# Shaping a minibinder against shikimate kinase

The target is shikimate kinase from *Slackia*, an enzyme of the pathway that supplies aromatic amino acids. The site is a helical surface that mixes charged and nonpolar side chains.

Target sequence: MGTLSRNVFLVGFMGVGKTTVARRLARDLGVAAIDVDSFLQRKCGKDANQLFKQRGEKGLRRAESCAFAECCTMGPAVISCGEGIVVAPKNRGLLRNEGFTVLLESSAEGSLARVRSYKTRPLLASGCDTDKLWDDRKPLYEEVADVIVDVREKGTACVAHEIAEILKAEGVYRA

Starting binder, with 72 residues and three helices: SARELLREARRISMRIVALIDDQREFEKAYREYKEANREAERLIAEGRDEEAERLIREKLAEFLEKYRPYMQ

Modelled complex:
């Protein structure tokens, strides 16, 4: 049985497959997977769109930060993070101090092409400028990443395998 | 066990830390949390489980008294 020495965070823009890759990676390694957005939804009884409508963007970010902090204590696990996690400075601090961060990267156009419904994504549902959203978020993802994995033209299994090999080489996973 | 106690103490403390909106207070509380964890883990690694459990309980109690108002 293998173990993680630290949490493994998957971050990246919407549509890069963070949750799907996290689940596959965790299955392949025989470790736990935690999705921060799913955890938040279970705790609050509301999805992100409902929280955004009820509490605004600031309220959603606060709820996400609290959920993320709790998830950090539930590991070591593979933790898939909502795309907005990197906005708050305290969350970037937690990413740096509570685990090993993998940035899943594609182009903004490729990522958005994989998004099936804007109605479940509050910022997209509100009609925000997606090019600006990408430009604002990219530096923050890069600030926190320990490694960047390109997902373009790769399947979930391939991406999960690449991450697993990185985790072994970095001493984060031991079989 | 001492490890199970540490896990629970960490969950309780981090819930409080996460509620702190002031960045300076957050960083102070987070640093205190990490220092307490590090000492407890050291004692556990040395096989000094009873000492670790006493430290964990003491530090958690101090943390709760200091920061509990943020939970309200």
């Amino acid at each position: 049985m293998g173990t993680l020495s630290r949490n493994v965070f998957l971050v990246g823009f919407m549509g890069v497959g963070k949750t799907t890759v996290a689940r596959r990676l965790a299955r392949d390694l025989g470790v736990a997977a935690i999705d921060v957005d799913s955890f938040l939804q279970r705790k609050c009884g509301k999805d992100a769109n409902q929280l955004f409508k009820q509490r605004g963007e600031k309220g959603l970010r606060r709820a996400e930060s609290c959920a993320f902090a709790e998830c950090c204590t539930m590991g070591p696990a593979v933790i898939s993070c909502g795309e907005g996690i990197v906005v708050a400075p305290k969350n970037r601090g937690l990413l740096r101090n509570e685990g090993f961060t993998v940035l899943l990267e594609s182009s903004a156009e490729g990522s958005l092409a994989r998004v099936r419904s804007y109605k479940t994504r509050p910022l997209l549902a509100s009609g925000c400028d997606t090019d600006k959203l990408w430009d604002d978020r990219k530096p923050l993802y890069e600030e926190v990443a320990d490694v960047i994995v390109d997902v373009r033209e790769k399947g979930t299994a391939c991406v999960a395998h690449e991450i697993a090999e990185i985790l072994k080489a970095e001493g984060v996973y031991r079989a | 066990s001492a490890r199970e106690l540490l896990r629970e103490a960490r969950r309780i403390s981090m819930r409080i830390v996460a509620l702190i909106d002031d960045q300076r207070e957050f960083e102070k509380a987070y640093r205190e949390y990490k220092e307490a964890n590090r000492e407890a883990e050291r004692l556990i690694a040395e096989g000094r489980d009873e000492e670790a459990e006493r430290l964990i309980r003491e530090k958690l109690a101090e943390f709760l008294e200091k920061y509990r108002p943020y939970m309200q």

All structures here are computer models, and every effect on binding is predicted from them, not measured. Each mutant is made from the parent sequence, meaning the best design so far. Residues belong to the binder unless assigned to the target.

## The first two helices and their connecting loop

Arg10 grazes the target, Met14 rests on target Ala69, Thr73 and Leu94, and Lys34 forms a salt bridge with target Glu98. Does the R10I, M14D, K34Y mutant weaken or strengthen the association?

It is predicted to weaken it greatly, and no reliable pose emerges. Pushing a charge into a largely nonpolar patch and removing a salt bridge are both plausible costs, but their effects cannot be separated.

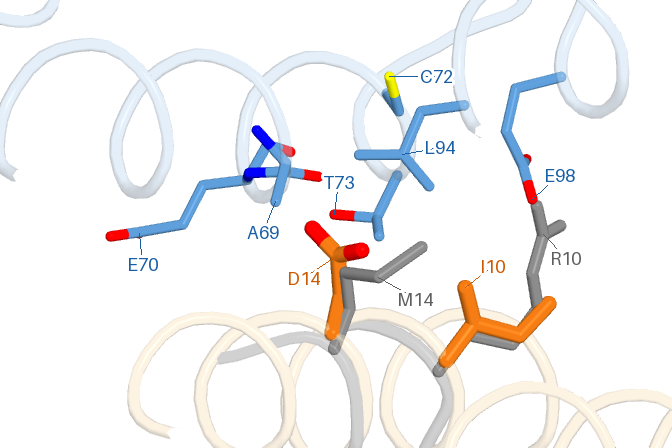
M14D and R10I, laid onto the parent's pose near target Ala69, Thr73 and Leu94, with old side chains gray, new ones orange and target residues blue. Only one of the repeated predictions is pictured each time, with dashes for its possible hydrogen bonds; the discussion ignores those that don't recur across predictions.

Ala18 touches target Cys66, and its backbone hydrogen-bonds to target Lys90. If the binder carried A18G, would binding get stronger?

Yes, predicted binding strengthens, and A18G is kept. Gly18 retains the backbone bond, while Arg10 settles on target Thr73, Arg11 pairs with target Glu70 and Arg15 reaches target Cys66. Losing the methyl group may let the helix sit closer.

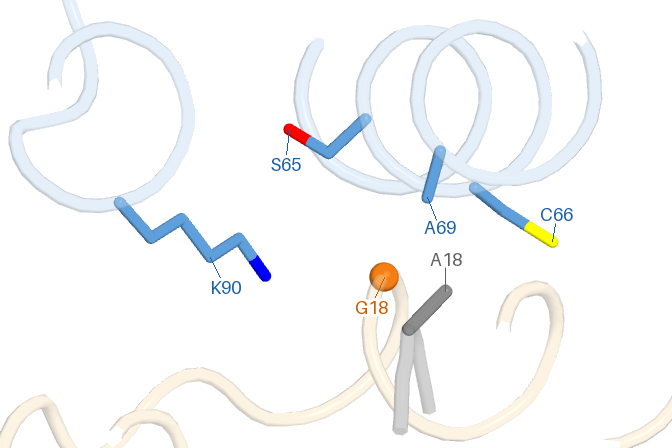
A18G beside target Ser65, Cys66, Ala69 and Lys90.

Leu19 lies against target Arg62 and Cys66, the Ile20 backbone bonds to target Lys90, and Phe26 covers target Lys90 and Leu94. Would L19V, I20F and F26P leave the binder binding any differently?

Yes, far more weakly by prediction, with no dependable pose. Proline removes an aromatic surface and may distort the second helix, though the other mutations could also contribute.

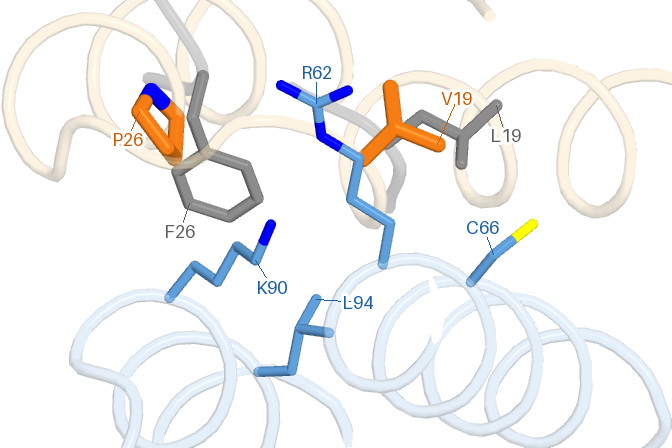
L19V and F26P with target Arg62, Cys66, Lys90 and Leu94.

Asp21, in the loop, forms salt bridges with target Arg62 and Lys90. Assume D21Y is introduced: is binding predicted to drop?

Yes, it is predicted to drop. Tyr21 leans on target Lys58 instead, and Gly18 loses its bond to target Lys90. A negative charge appears to suit this basic region better than a ring.

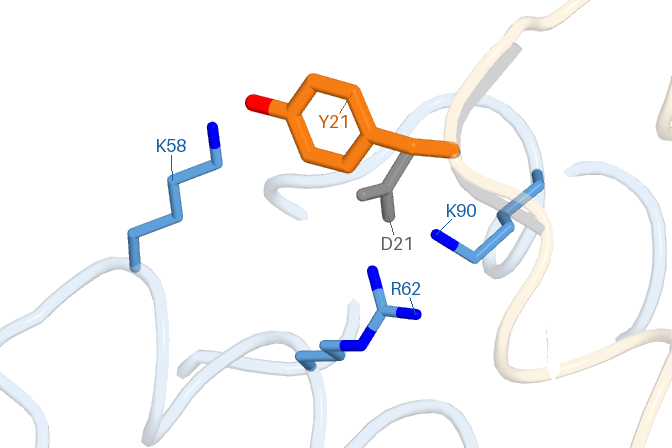
D21Y among target Lys58, Arg62 and Lys90.

Arg11 pairs with target Glu70, Gly18 bonds to target Lys90, and Lys34 pairs with target Glu98. Does binding get worse or better with R11L, G18Y and K34R?

Worse, the prediction says. Tyr18 touches target Ser65, Ala69, Lys90 and Leu94 and hydrogen-bonds to target Asn91, while Arg34 turns to target Asn97. Leu11 still touches target Glu70, but both salt bridges disappear, along with Arg15 and Leu19 packing around target Cys66. The new contacts apparently fail to repay these losses.

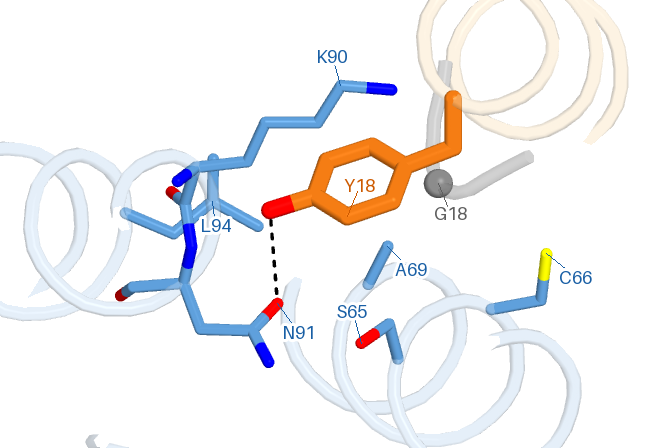
G18Y near target Ser65, Ala69, Lys90, Asn91 and Leu94.

## The rim and positions beyond it

Tyr33, on the second helix, only brushes target Thr73. Might Y33F make this a weaker binder?

Yes, a weaker one in the model. Phe33 has no lasting target contact. The hydroxyl seems useful, but so faint a contact does not explain why.

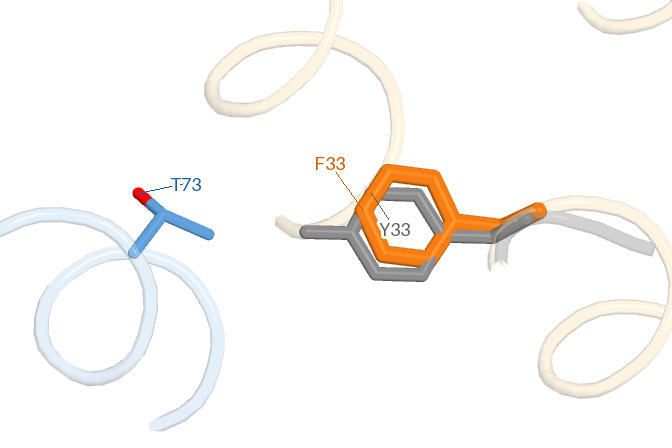
Y33F beside target Thr73.

Gln23, early in the second helix, hydrogen-bonds to the backbone of target Lys90. Does Q23E weaken or strengthen the association?

It is predicted to do neither, so the parent sequence stays. Glu23 just skims target Pro89, and the Leu19 backbone loses its bond to target Arg62. Both bonds may be dispensable, or the added charge may offset their loss.

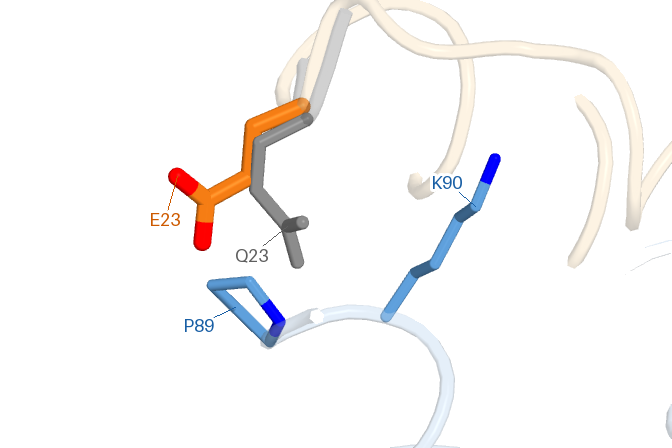
Q23E near target Pro89 and Lys90.

Arg10, on the first helix, rests on target Thr73. If the binder carried R10K, would binding get stronger?

No, predicted binding stays about the same, and the mutation is not kept. Lys10 makes only glancing contact there; Gln23 gains contact with target Pro89, while Arg15 and Tyr70 lose contacts. Another long, positive side chain seems an adequate substitute.

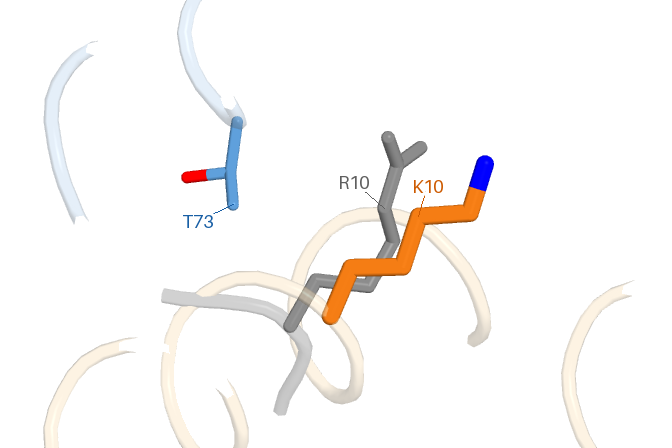
R10K beside target Thr73.

Gln23 bonds to target Lys90, whereas Asn37 in the second helix and Met71 in the third make no consistent target contact. Would Q23E, N37S and M71E change binding?

Yes, the mutant is predicted to bind more strongly and becomes the parent sequence. Glu23 grazes target Pro89 and the other two remain unengaged, so contacts leave the gain unexplained. Since Q23E alone is neutral, the other mutations or the combination probably matter.

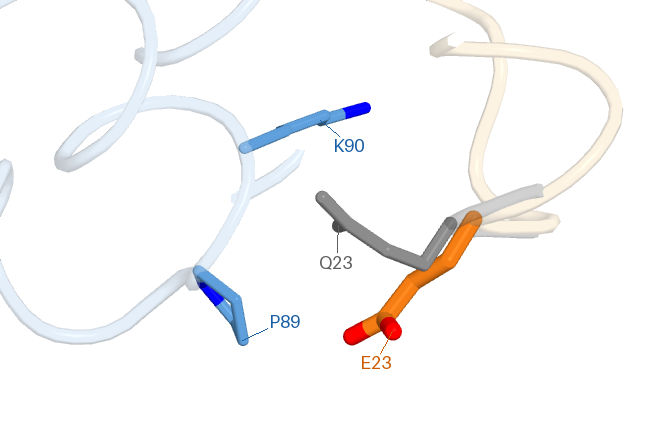
Q23E with target Pro89 and Lys90.

Leu5 in the first helix and Ala61 and Leu64 in the third have no persistent target contact. Assume L5M, A61L and L64I are introduced: is binding predicted to drop?

No, it is predicted to stay level, and the parent sequence stands. The replacements also stay off the target, which probably explains the tolerance.

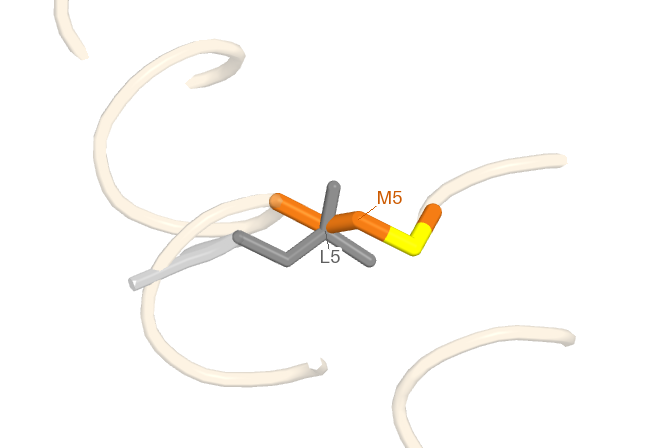
L5M, with no target residue close enough to draw.

## Across the binding face and the third helix

Arg10 touches target Thr73, Arg15 touches target Cys66 near the like-charged target Lys43, and Phe26 covers target Lys90 and Leu94. Does binding get worse or better with R10G, R15Y and F26Q?

Much worse, according to the model, and the pose changes. Gly10 scarcely reaches target Asn97, Tyr15 holds no contact, and Gln26 meets target Pro89. Losing several packing side chains together probably unseats the binder.

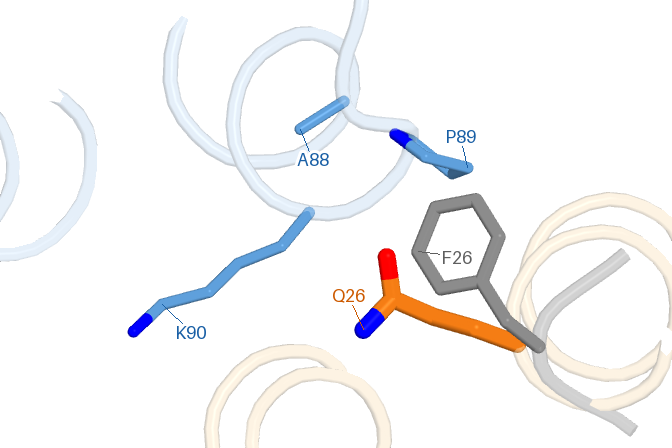
F26Q near target Ala88, Pro89 and Lys90, with the old binder laid onto the new pose.

Glu23 grazes target Pro89, while nearby Glu25 and third-helix Arg68 lack stable target contacts. Might E23Q, E25I and R68G make this a weaker binder?

Not weaker, just about equivalent in prediction, and none is kept. Gln23 only brushes target Pro89 and Lys90 and the others stay clear, suggesting that little depends on these side chains.

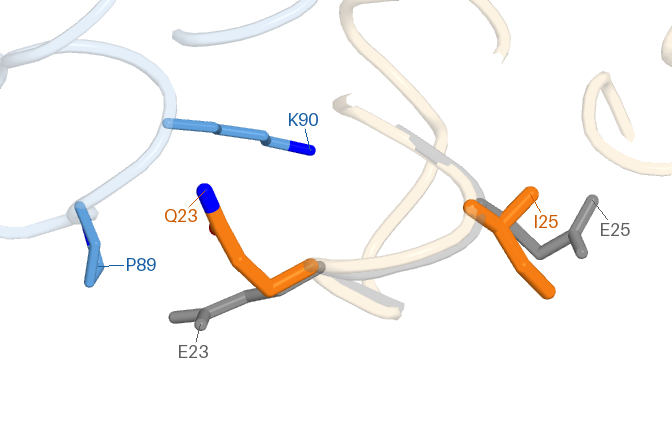
E23Q and E25I near target Pro89 and Lys90.

Met14 sits on target Ala69, Thr73 and Leu94, Gly18 bonds to target Lys90, and Glu23 skims target Pro89. Do M14L, G18A and E23P weaken or strengthen the association?

They sharply weaken the predicted association, leaving no trustworthy pose. G18A reverses an earlier gain, branched leucine may fit less well than flexible methionine, and proline constrains the backbone. Each one's share is unknown.

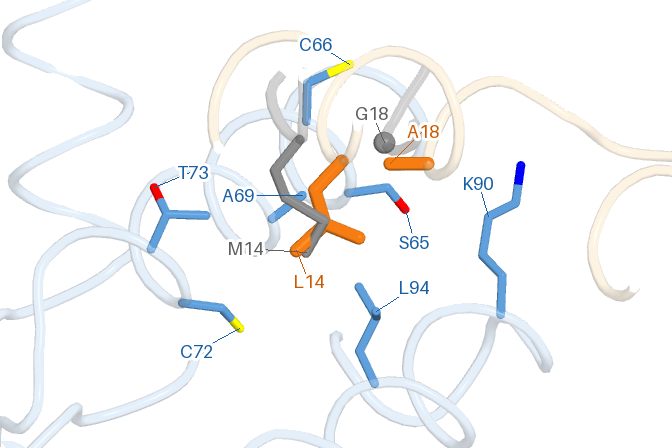
M14L and G18A facing target Cys66, Ala69, Thr73, Lys90 and Leu94.

Leu19 ends the first helix against target Arg62 and Cys66; Phe63 and Leu64, in the third, have no regular target contact. If the binder carried L19A, F63H and L64I, would binding get stronger?

Yes, computed binding improves, and all three mutations are carried forward. Ala19 gives up the packing and gains a backbone bond to target Arg62, while Arg15 leaves target Cys66. A smaller side chain may ease the backbone's approach, but no mutant isolates L19A.

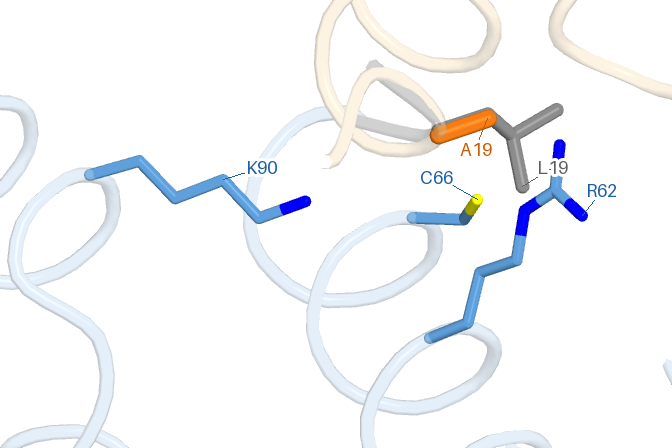
L19A near target Arg62, Cys66 and Lys90.

Arg11 pairs with target Glu70, Ala19 bonds to target Arg62, and terminal Gln72 lightly touches that same arginine. Would R11N, A19Q and Q72E leave the binder binding any differently?

Yes, it is expected to bind far more weakly. Asn11 hydrogen-bonds to target Thr73, Gln19 adds contact with target Cys66, and both Glu72 and Asp21 pair with target Arg62. However, the salt bridges to target Glu70 and Lys90 vanish, as does the Tyr70 backbone bond to target Arg62. Where a salt bridge forms may matter more than simply having one.

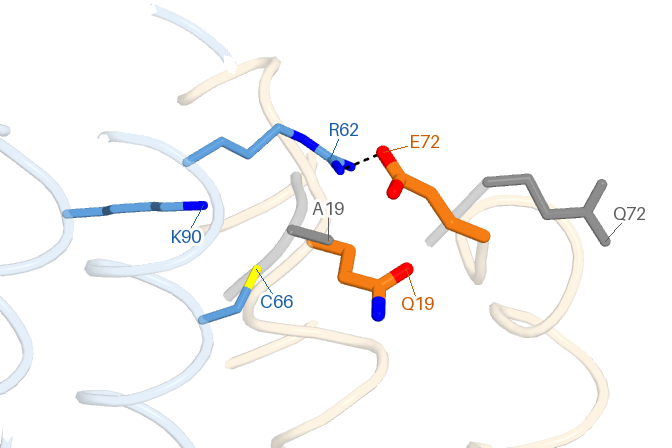
A19Q and Q72E with target Arg62, Cys66 and Lys90.

Arg10 still lies against target Thr73. Assume R10F is introduced: is binding predicted to drop?

Yes, it is predicted to drop steeply. Phe10 keeps that contact, but Met14 leaves target Leu94, Arg15 leaves target Glu70, and Tyr70 loses its bond to target Arg62. Since lysine is tolerated, this position probably calls for positive charge, flexibility or both.

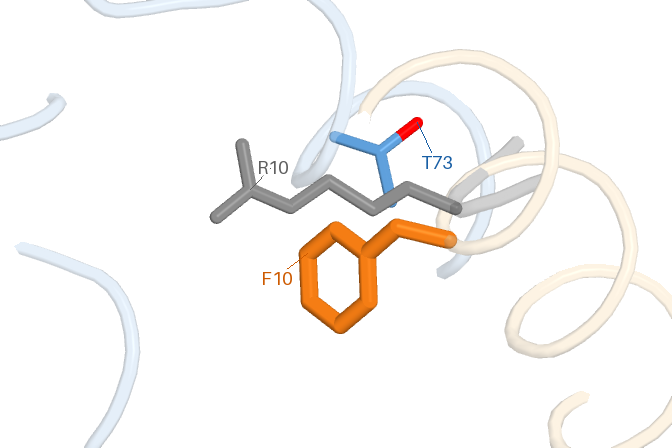
R10F beside target Thr73.

## The whole interface

The best design carries A18G, L19A, Q23E, N37S, F63H, L64I and M71E. It is predicted to bind far better than the start, with a confidently modelled interface.

Its sequence: SARELLREARRISMRIVGAIDDEREFEKAYREYKEASREAERLIAEGRDEEAERLIREKLAEHIEKYRPYEQ

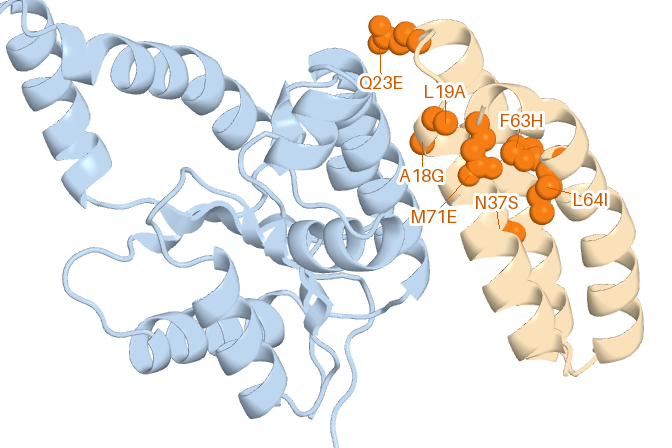
The final complex, with the target pale blue, the binder pale orange and side chains that differ from the start as orange spheres.

What does this target want from a binder?

The predictions favor nonpolar packing around target Leu94, supplied by Met14 and the rings of Phe26 and Tyr30. Complementary charges surround it: Arg11 meets target Glu70, Asp21 meets target Lys90, and Lys34 meets target Glu98, which also hydrogen-bonds to Tyr30. Of these binder residues, only Asp21 is tested alone, and Tyr30 is never varied.

They also favor arginine or lysine at binder position 10 and a compact end to the first helix, with glycine at 18 and possibly alanine at 19. There, the backbone of residues 18 to 20 bonds to target Lys90 and Arg62.

The predictions argue against aromatic replacements for Arg10 or Asp21 and against removing the Tyr33 hydroxyl. Less certainly, because the mutations come in groups, they discourage replacing Met14 or Phe26, adding bulk at position 18, or trading the salt bridges of Arg11 and Lys34 for other contacts.